Reading a minibinder's interface with a DUF4019 protein

The starting design is an 82-residue minibinder that lays its second and third helices against a DUF4019 domain-containing protein from Halomonadaceae.

Target sequence: MRKLLALCFTTLLLTLPAYAKASVQAAEAAALAWLAAVDRGEYQQAWDEASPLLQAPLSAAMLQRTISLSRRDFGAAETRRRVRVSQYTSMPGAPRGDYKEFTFQTRFENNPRVMEVVTPHLENGTWRVSGYYIE

Starting design: EEEEEGDEEEDEEMKEYLERQLRRLEKEFREIFKGAINPSIYRFLLLILKVLREELENGNLDTVAHFIQKLFRFLRELRREQ

The predicted pose of the binder on its target:
């Protein structure tokens, strides 16, 4: 009995970090897929696959204008690496829920070091981008 | 020619009204996100407002009016969930 309970506690402790890592990986994959659509100029796809939090204030055309304004004169995105992850479930002004905020260091053709912040929100079991800005 | 001139005065009145509404939206978004540390939703909303200001300067009054209404509805939804 005690050895089985200890084994269960040990197994649970070992699986908790794996579940957390999988959650971050899923949210990051959603952020990167969204950015890939944006980088290709596929703004209707980016809008369709976004969180309702992003969709409500925008059309796909306005999303394009908003991203293009942020990226004015940068040229094409070339490489990107994650440099920060933050998570929150409660923040003034935002609906409660699971947010994962990713900061990427991105090299653009005409700007070699840009910090892009992309924030998926968990929508019924699926991570969907809710916001984007450049620091 | 007189009708065209009257349309320009109505457009200038509408532009001034829409500029006031954009300033009001920015103030209300700042208030609802007060105390939050750089939430990406708020920063994104500020970018949308900047785009709408550029559209207003370009004379796209109907587009700006449309999105101002969407943003006020979005603001009401955000407040309801607080």
């Amino acid at each position: 009995m005690r050895k089985l309970l200890a084994l269960c506690f040990t197994t649970l402790l070992l699986t908790l970090p794996a579940y957390a890592k999988a959650s971050v990986q899923a949210a990051e994959a959603a952020a990167l897929a969204w950015l890939a659509a944006v980088d290709r100029g596929e703004y209707q796809q980016a809008w369709d696959e976004a969180s309702p939090l992003l969709q409500a204030p925008l059309s796909a055309a306005m999303l394009q204008r908003t991203i293009s304004l942020s990226r004015r004169d940068f040229g094409a995105a070339e490489t990107r690496r994650r440099v920060r992850v933050s998570q929150y479930t409660s923040m003034p002004g935002a609906p409660r829920g699971d947010y994962k905020e990713f900061t990427f260091q991105t090299r653009f053709e005409n700007n070699p070091r840009v910090m892009e912040v992309v924030t998926p929100h968990l929508e019924n079991g699926t991570w969907r981008v809710s916001g984007y800005y450049i620091e | 020619e007189e009708e065209e001139e009257g349309d320009e005065e109505e457009d200038e009145e509408m532009k001034e009204y829409l500029e006031r509404q954009l300033r009001r939206l920015e103030k209300e978004f700042r208030e609802i996100f007060k105390g939050a540390i750089n939430p990406s939703i708020y920063r994104f909303l500020l970018l949308i407002l900047k785009v709408l200001r550029e559209e207003l300067e370009n004379g796209n009054l109907d587009t700006v009016a449309h999105f101002i209404q969407k943003l006020f509805r979005f603001l009401r939804e955000l407040r309801r969930e607080q």

Every structure here, and every gain, loss or tie, is computed rather than measured.

The binder's helix 2 runs from target strand residues Thr119 and Tyr133 to the target helix bearing Arg65 and Leu69. Helix 3 covers target Pro57 and Leu58, while helix 1 and the following loop meet the target loop from Met91 to Pro95. Replacements are always in the binder. Each variant is compared with the baseline, the best design so far, and its replacements carry forward only where stated.

Problem: Consider Gly35Trp and Ile37Tyr, at loop positions that graze target Pro92 and Met91, respectively. Do they raise, lower or preserve predicted binding?

Solution: They roughly preserve it, and the baseline stays. Trp35 rests on target Pro92 and Tyr37 finds no steady partner. The loss of binder Ile32's backbone hydrogen bond to target Gly93 may offset the added packing.

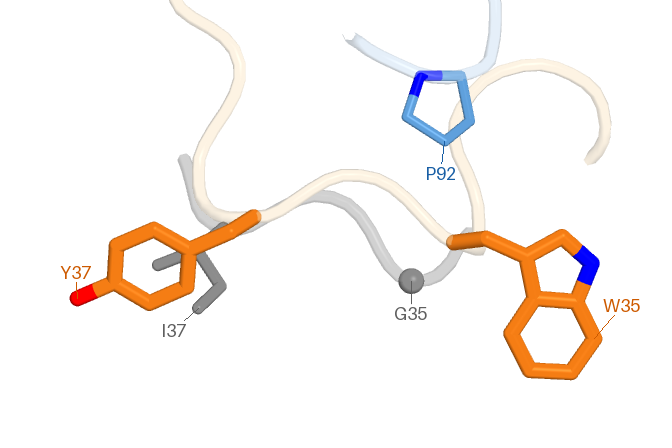
Gly35Trp and Ile37Tyr beside target Pro92, with old side chains gray, new ones orange and target residues blue. Here and below, any dashes link polar atoms that lie close in one sampled model; some don't hold up in repeat predictions, and the text doesn't count them.

Problem: Glu55 in helix 2 forms a salt bridge with target Arg65, and Lys70 in helix 3 hydrogen-bonds to target Ala56's backbone. True or false: Glu55Gln with Lys70Gln changes predicted binding very little.

Solution: False; it deteriorates sharply. Gln55 still hydrogen-bonds to target Arg65 but lacks the charge, and Gln70 loses the backbone bond. Either loss could be responsible.

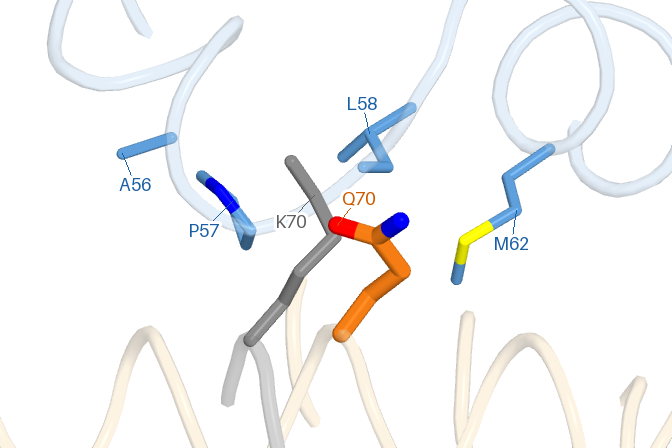
Lys70Gln with target Ala56, Pro57, Leu58 and Met62.

Problem: Val51 in helix 2 touches target Met62, Arg65, Thr66 and Leu69; Phe74 in helix 3 covers target Leu53, Ala56 and Pro57. Describe how the Val51Gln, Phe74Tyr variant binds.

Solution: It is predicted to bind more weakly than the baseline. Gln51 loses target Met62, while Tyr74 adds a hydrogen bond to target Leu53's backbone. Burying polar groups may cost more than that bond repays.

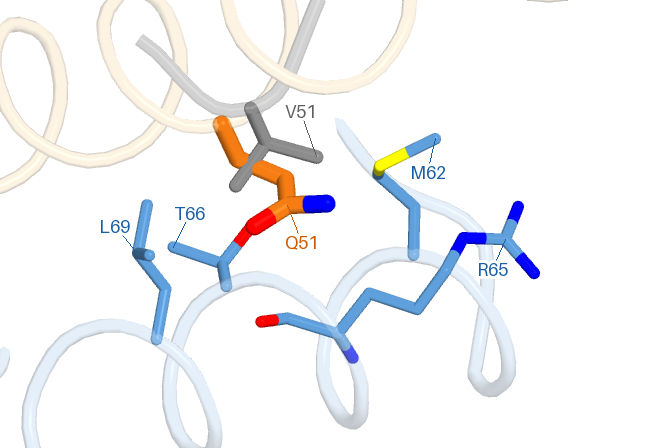
Val51Gln with target Met62, Arg65, Thr66 and Leu69.

Problem: Consider Val51Ile and Glu55Gly, where both old residues lean on target Arg65. Does predicted binding rise, fall or hold?

Solution: It falls steeply. The variant cannot be placed reliably, so its contacts are unknown. Glycine cannot form the salt bridge and may also loosen the helix.

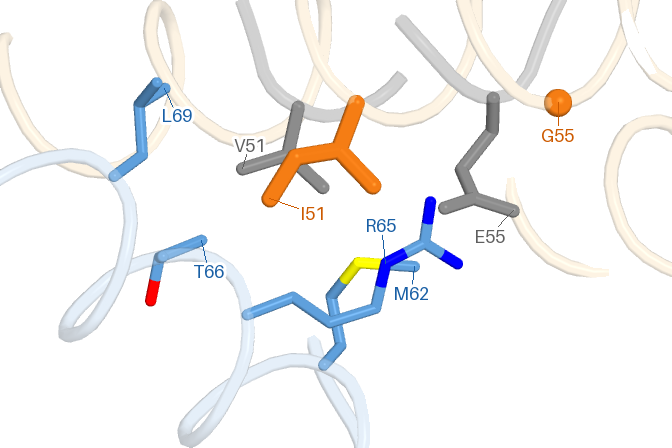
Val51Ile and Glu55Gly with target Met62, Arg65, Thr66 and Leu69.

Problem: Binder Ile37 grazes target Met91, and Pro39, early in helix 2, rests against it. True or false: Ile37Pro with Pro39Lys hardly alters predicted binding.

Solution: False; it improves, and this variant becomes the baseline. Lys39 reaches target Tyr88 as well as Met91, and binder Asn38 gains a backbone hydrogen bond to target Tyr133. Pro37 has no steady contact but may help by stiffening the loop.

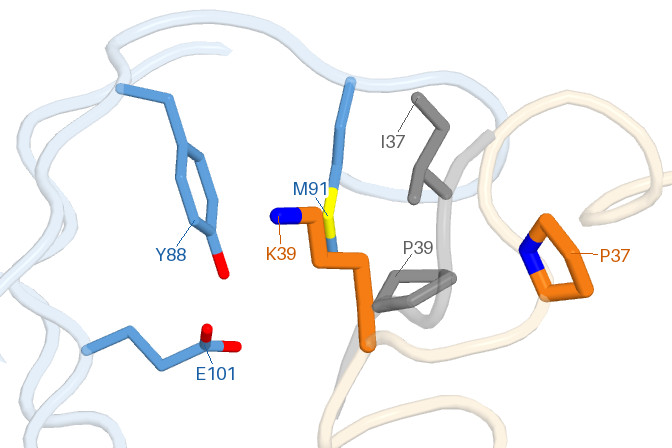
Pro39Lys and Ile37Pro with target Tyr88, Met91 and Glu101.

Problem: In helix 3, Phe67 contacts target Leu58, Ser59 and Met62, and Glu81 contacts target Pro95. How does the Phe67Met, Glu81Lys variant compare?

Solution: Its modelled binding is weaker. Met67 loses target Ser59, and Lys81 only brushes target Pro95, so thinner packing at either site may explain it.

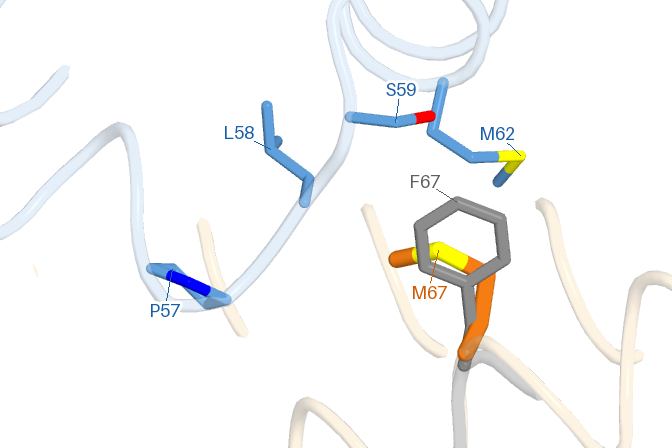
Phe67Met with target Pro57, Leu58, Ser59 and Met62.

Problem: Consider Gly35Ala and Leu47Phe. Gly35 skims target Pro92, and Leu47 in helix 2 lightly touches several target residues, including Thr66, Leu69 and Tyr133. Is predicted binding raised, lowered or preserved?

Solution: It is greatly lowered, although Ala35 settles on target Pro92 and Phe47 on target Leu69. Position 35 accepts tryptophan in another variant, so suspicion falls on a poor fit for the ring at 47.

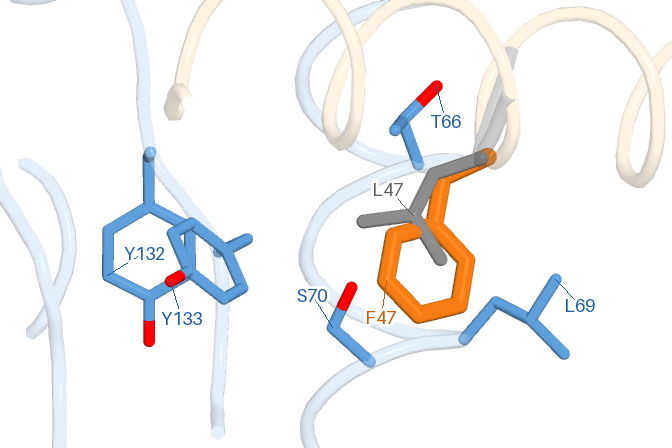
Leu47Phe with target Thr66, Leu69, Ser70 and Tyr133.

Problem: In helix 2, Ile41 lies against target Met91 and Ser130, while Leu49 has no steady target partner. True or false: Ile41Gln with Leu49Val leaves predicted binding nearly unchanged.

Solution: False; it deteriorates. Gln41 makes only glancing contacts, and binder Lys39 leaves target Tyr88 and Met91. Lost hydrophobic packing at 41 is a likely cause, though valine may also weaken the helix.

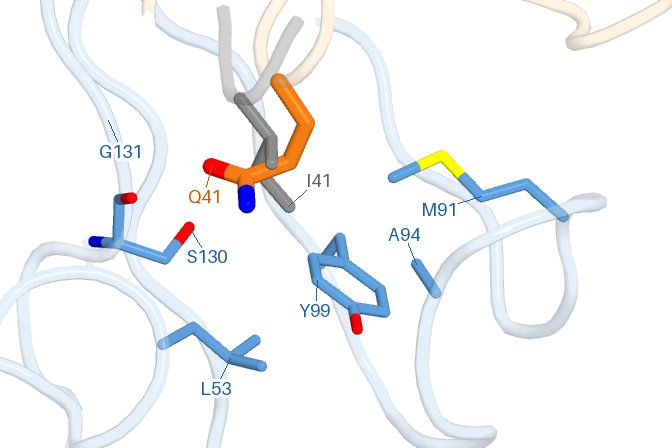
Ile41Gln with target Leu53, Met91 and Ser130.

Problem: In helix 2, Leu45 touches target Pro57, and Glu54 forms a salt bridge with target Arg72. Describe how the Leu45Phe, Glu54Lys variant binds.

Solution: It is expected to bind more weakly. Phe45 keeps target Pro57, but Lys54 loses the bridge, making charge reversal the likelier cause.

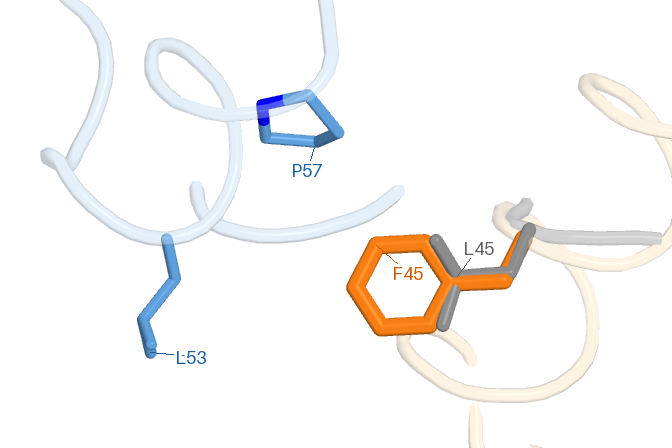
Leu45Phe with target Leu53 and Pro57.

Problem: Consider Ile48Gln and Lys50Arg in helix 2, where Ile48 meets target Pro57 and Leu58, and Lys50 meets target Leu69. Does predicted binding rise, fall or hold?

Solution: It roughly holds, and the baseline stays. Gln48 hydrogen-bonds to target Pro57's backbone and touches target Leu58 and Met62, perhaps repaying the burial of its amide. Arg50 keeps target Leu69 but sits near the like charge of target Arg72.

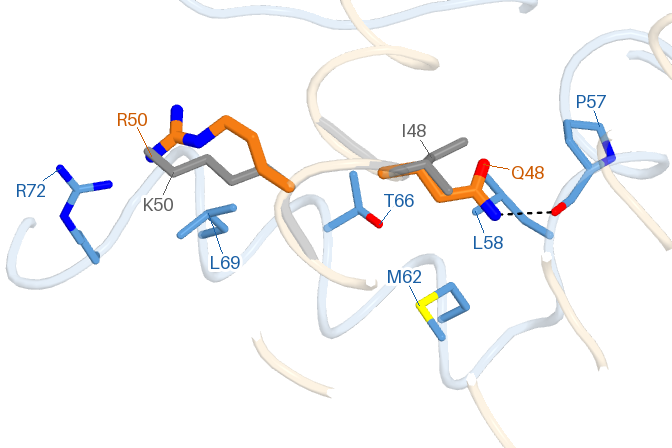
Ile48Gln and Lys50Arg with target Pro57, Leu58, Met62, Leu69 and Arg72.

Problem: Arg43 in helix 2 lies on target Tyr133; binder Lys70 bonds to target Ala56 and touches target Leu58. True or false: Arg43Trp with Lys70Leu changes predicted binding very little.

Solution: False; it drops heavily. Trp43 keeps target Tyr133, but Leu70 gives up both of lysine's contacts. Together with the variant containing Lys70Gln, this suggests that the lysine matters, though neither isolates it.

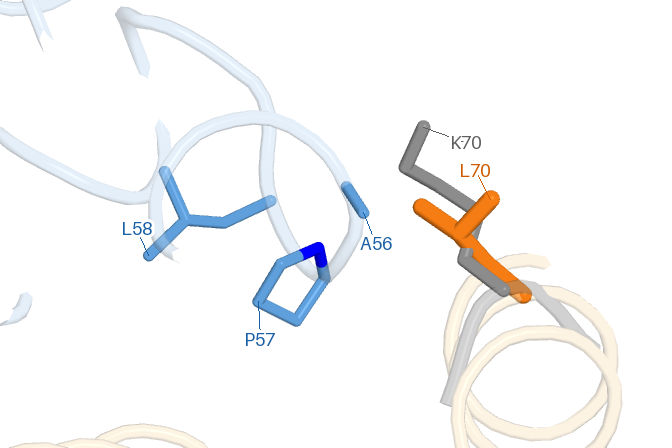
Lys70Leu with target Ala56, Pro57 and Leu58.

Problem: Phe33 in helix 1 and the binder's terminal Gln82 both touch target Gly93, with Gln82 hydrogen-bonding to its backbone. How does the Phe33Met, Gln82Phe variant compare?

Solution: Its computed binding is far weaker. Met33 has no lasting contact, and Phe82 moves to target Pro95 without the bond. Binder Ile32 also leaves target Gly93, so the hold on this loop probably suffers.

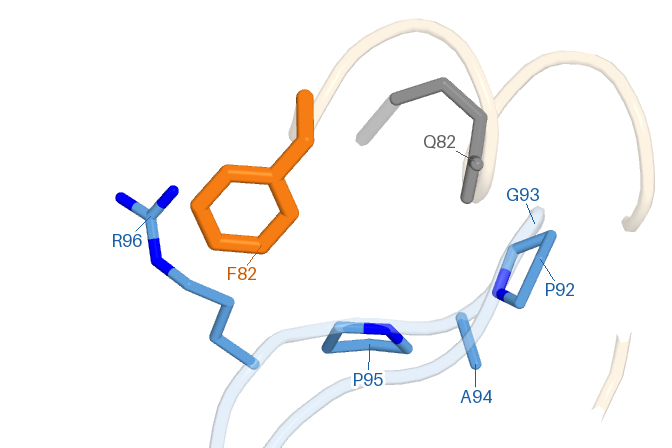
Gln82Phe with target Pro92, Gly93, Ala94 and Pro95.

Problem: Consider Arg43Lys and Val51Ala. Arg43 lies on target Tyr133, and Val51 among target Met62, Arg65, Thr66 and Leu69. Is predicted binding raised, lowered or preserved?

Solution: It is about preserved, and the baseline stays. Lys43 keeps target Tyr133, while Ala51 retains only target Thr66. Valine's wider packing may be dispensable, or a new hydrogen bond from binder Ser40 to target Glu101 may compensate.

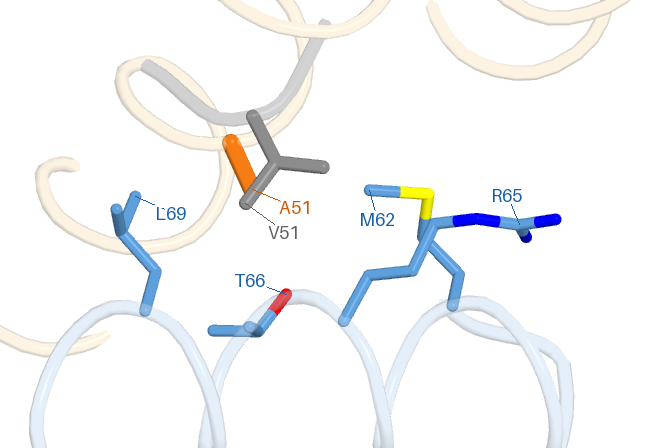
Val51Ala with target Met62, Arg65, Thr66 and Leu69.

Problem: Binder loop residue Asn38 makes a backbone hydrogen bond to target Tyr133, and Ser40 in helix 2 bonds to target Thr119. True or false: Asn38Met with Ser40Thr hardly alters predicted binding.

Solution: False; it improves, and this variant becomes the baseline. Met38 nestles among target Tyr88, Met91, Tyr99 and Thr119, while Thr40 hydrogen-bonds to target Glu101 and Thr119. Flexible, nonpolar methionine plausibly suits this aromatic patch, though either replacement could drive the gain. Binder Lys39 gives up its packing.

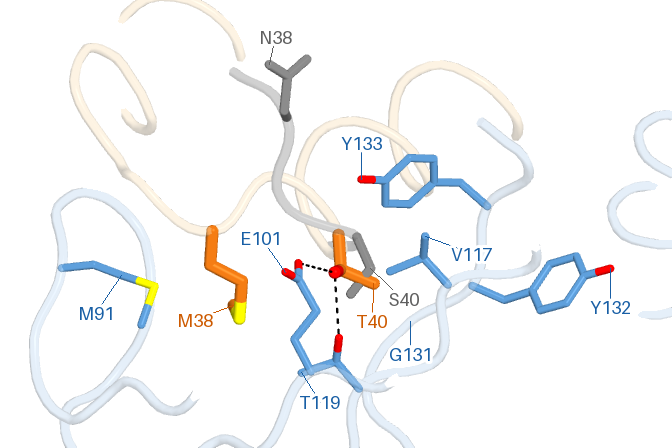
Ser40Thr and Asn38Met with target Met91, Glu101, Thr119 and Tyr133.

Problem: Binder Leu47 now rests on target Thr66 and Leu69, and Lys50 shares the latter. Describe how the Leu47His, Lys50Trp variant binds.

Solution: It is predicted to bind far more weakly. His47 hydrogen-bonds to target Ser70 and Thr66's backbone but leaves target Leu69, which Trp50 still touches. Polar bonds may substitute poorly for leucine's fit, or tryptophan may be too bulky.

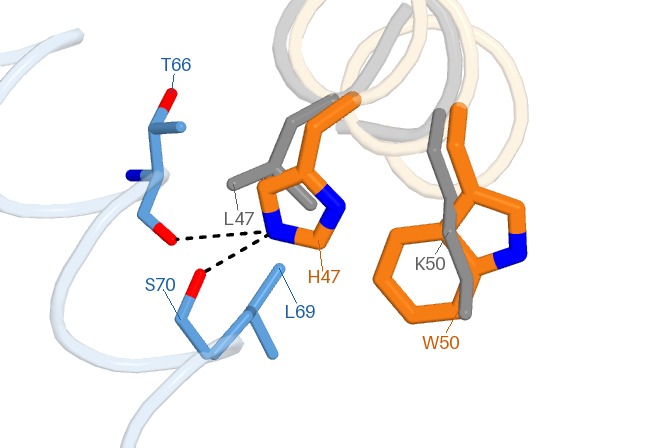
Leu47His and Lys50Trp with target Thr66, Leu69 and Ser70.

Problem: Consider Phe67Gln and Leu78Met in helix 3. Phe67 covers target Leu58, Ser59 and Met62; Leu78 skims target Leu53, Gly93 and Pro95. Does predicted binding rise, fall or hold?

Solution: It falls steeply. Gln67 bonds to target Pro57's backbone but loses target Ser59. Met78 meets target Gly93 as binder Ile32 and Phe33 leave it. As with Phe67Met, the missing ring is a plausible cause.

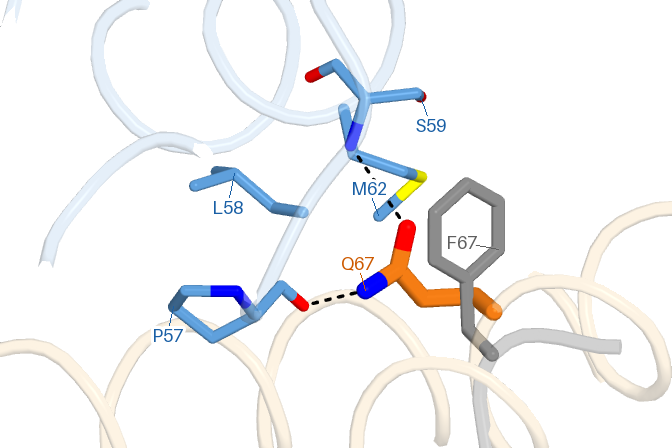
Phe67Gln with target Pro57, Leu58, Ser59 and Met62.

Problem: Binder Lys39 now just brushes target Glu101 and Tyr133, while Phe74 covers target Leu53, Ala56 and Pro57. True or false: Lys39Arg with Phe74Ile changes predicted binding very little.

Solution: False; it deteriorates greatly. Arg39 gains target Tyr88 and Met91, but Ile74 loses target Leu53, and helix 1 loses target Gly93. Isoleucine may be too short to stand in for the ring.

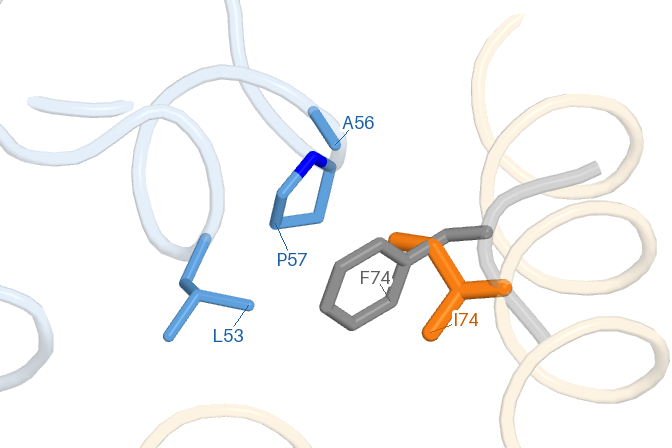
Phe74Ile with target Leu53, Ala56 and Pro57.

The best design carries Ile37Pro, Asn38Met, Pro39Lys and Ser40Thr. Its interface is modelled with confidence, and it is predicted to bind far better than the start.

Final design: EEEEEGDEEEDEEMKEYLERQLRRLEKEFREIFKGAPMKTIYRFLLLILKVLREELENGNLDTVAHFIQKLFRFLRELRREQ

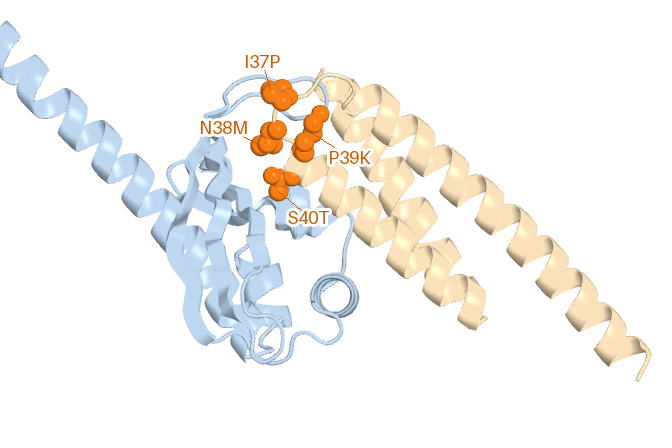
The final complex, with the target pale blue, the binder pale orange and side chains that differ from the start as orange spheres.

The predictions favor a binder with proline at 37 and lysine at 39, methionine at 38 against target Tyr88 and Tyr99, and threonine at 40 bonding to target Glu101 and Thr119. These gains come in pairs, so individual credit is uncertain. They also favor keeping aliphatic Ile41 and Leu47, aromatic Phe67 and Phe74, Lys70 beside target Leu58, and Phe33 and Gln82 at target Gly93. Acidic Glu54 and Glu55 suit target Arg72 and Arg65, respectively. Binder Phe44 is central to the interface but untested.

In the pairings tried, glutamine at 48 and alanine at 51 are tolerated. The predictions disfavor removing the salt bridges, replacing the helix 3 phenylalanines or putting a ring at 47, and a new hydrogen bond often fails to make up for lost nonpolar packing.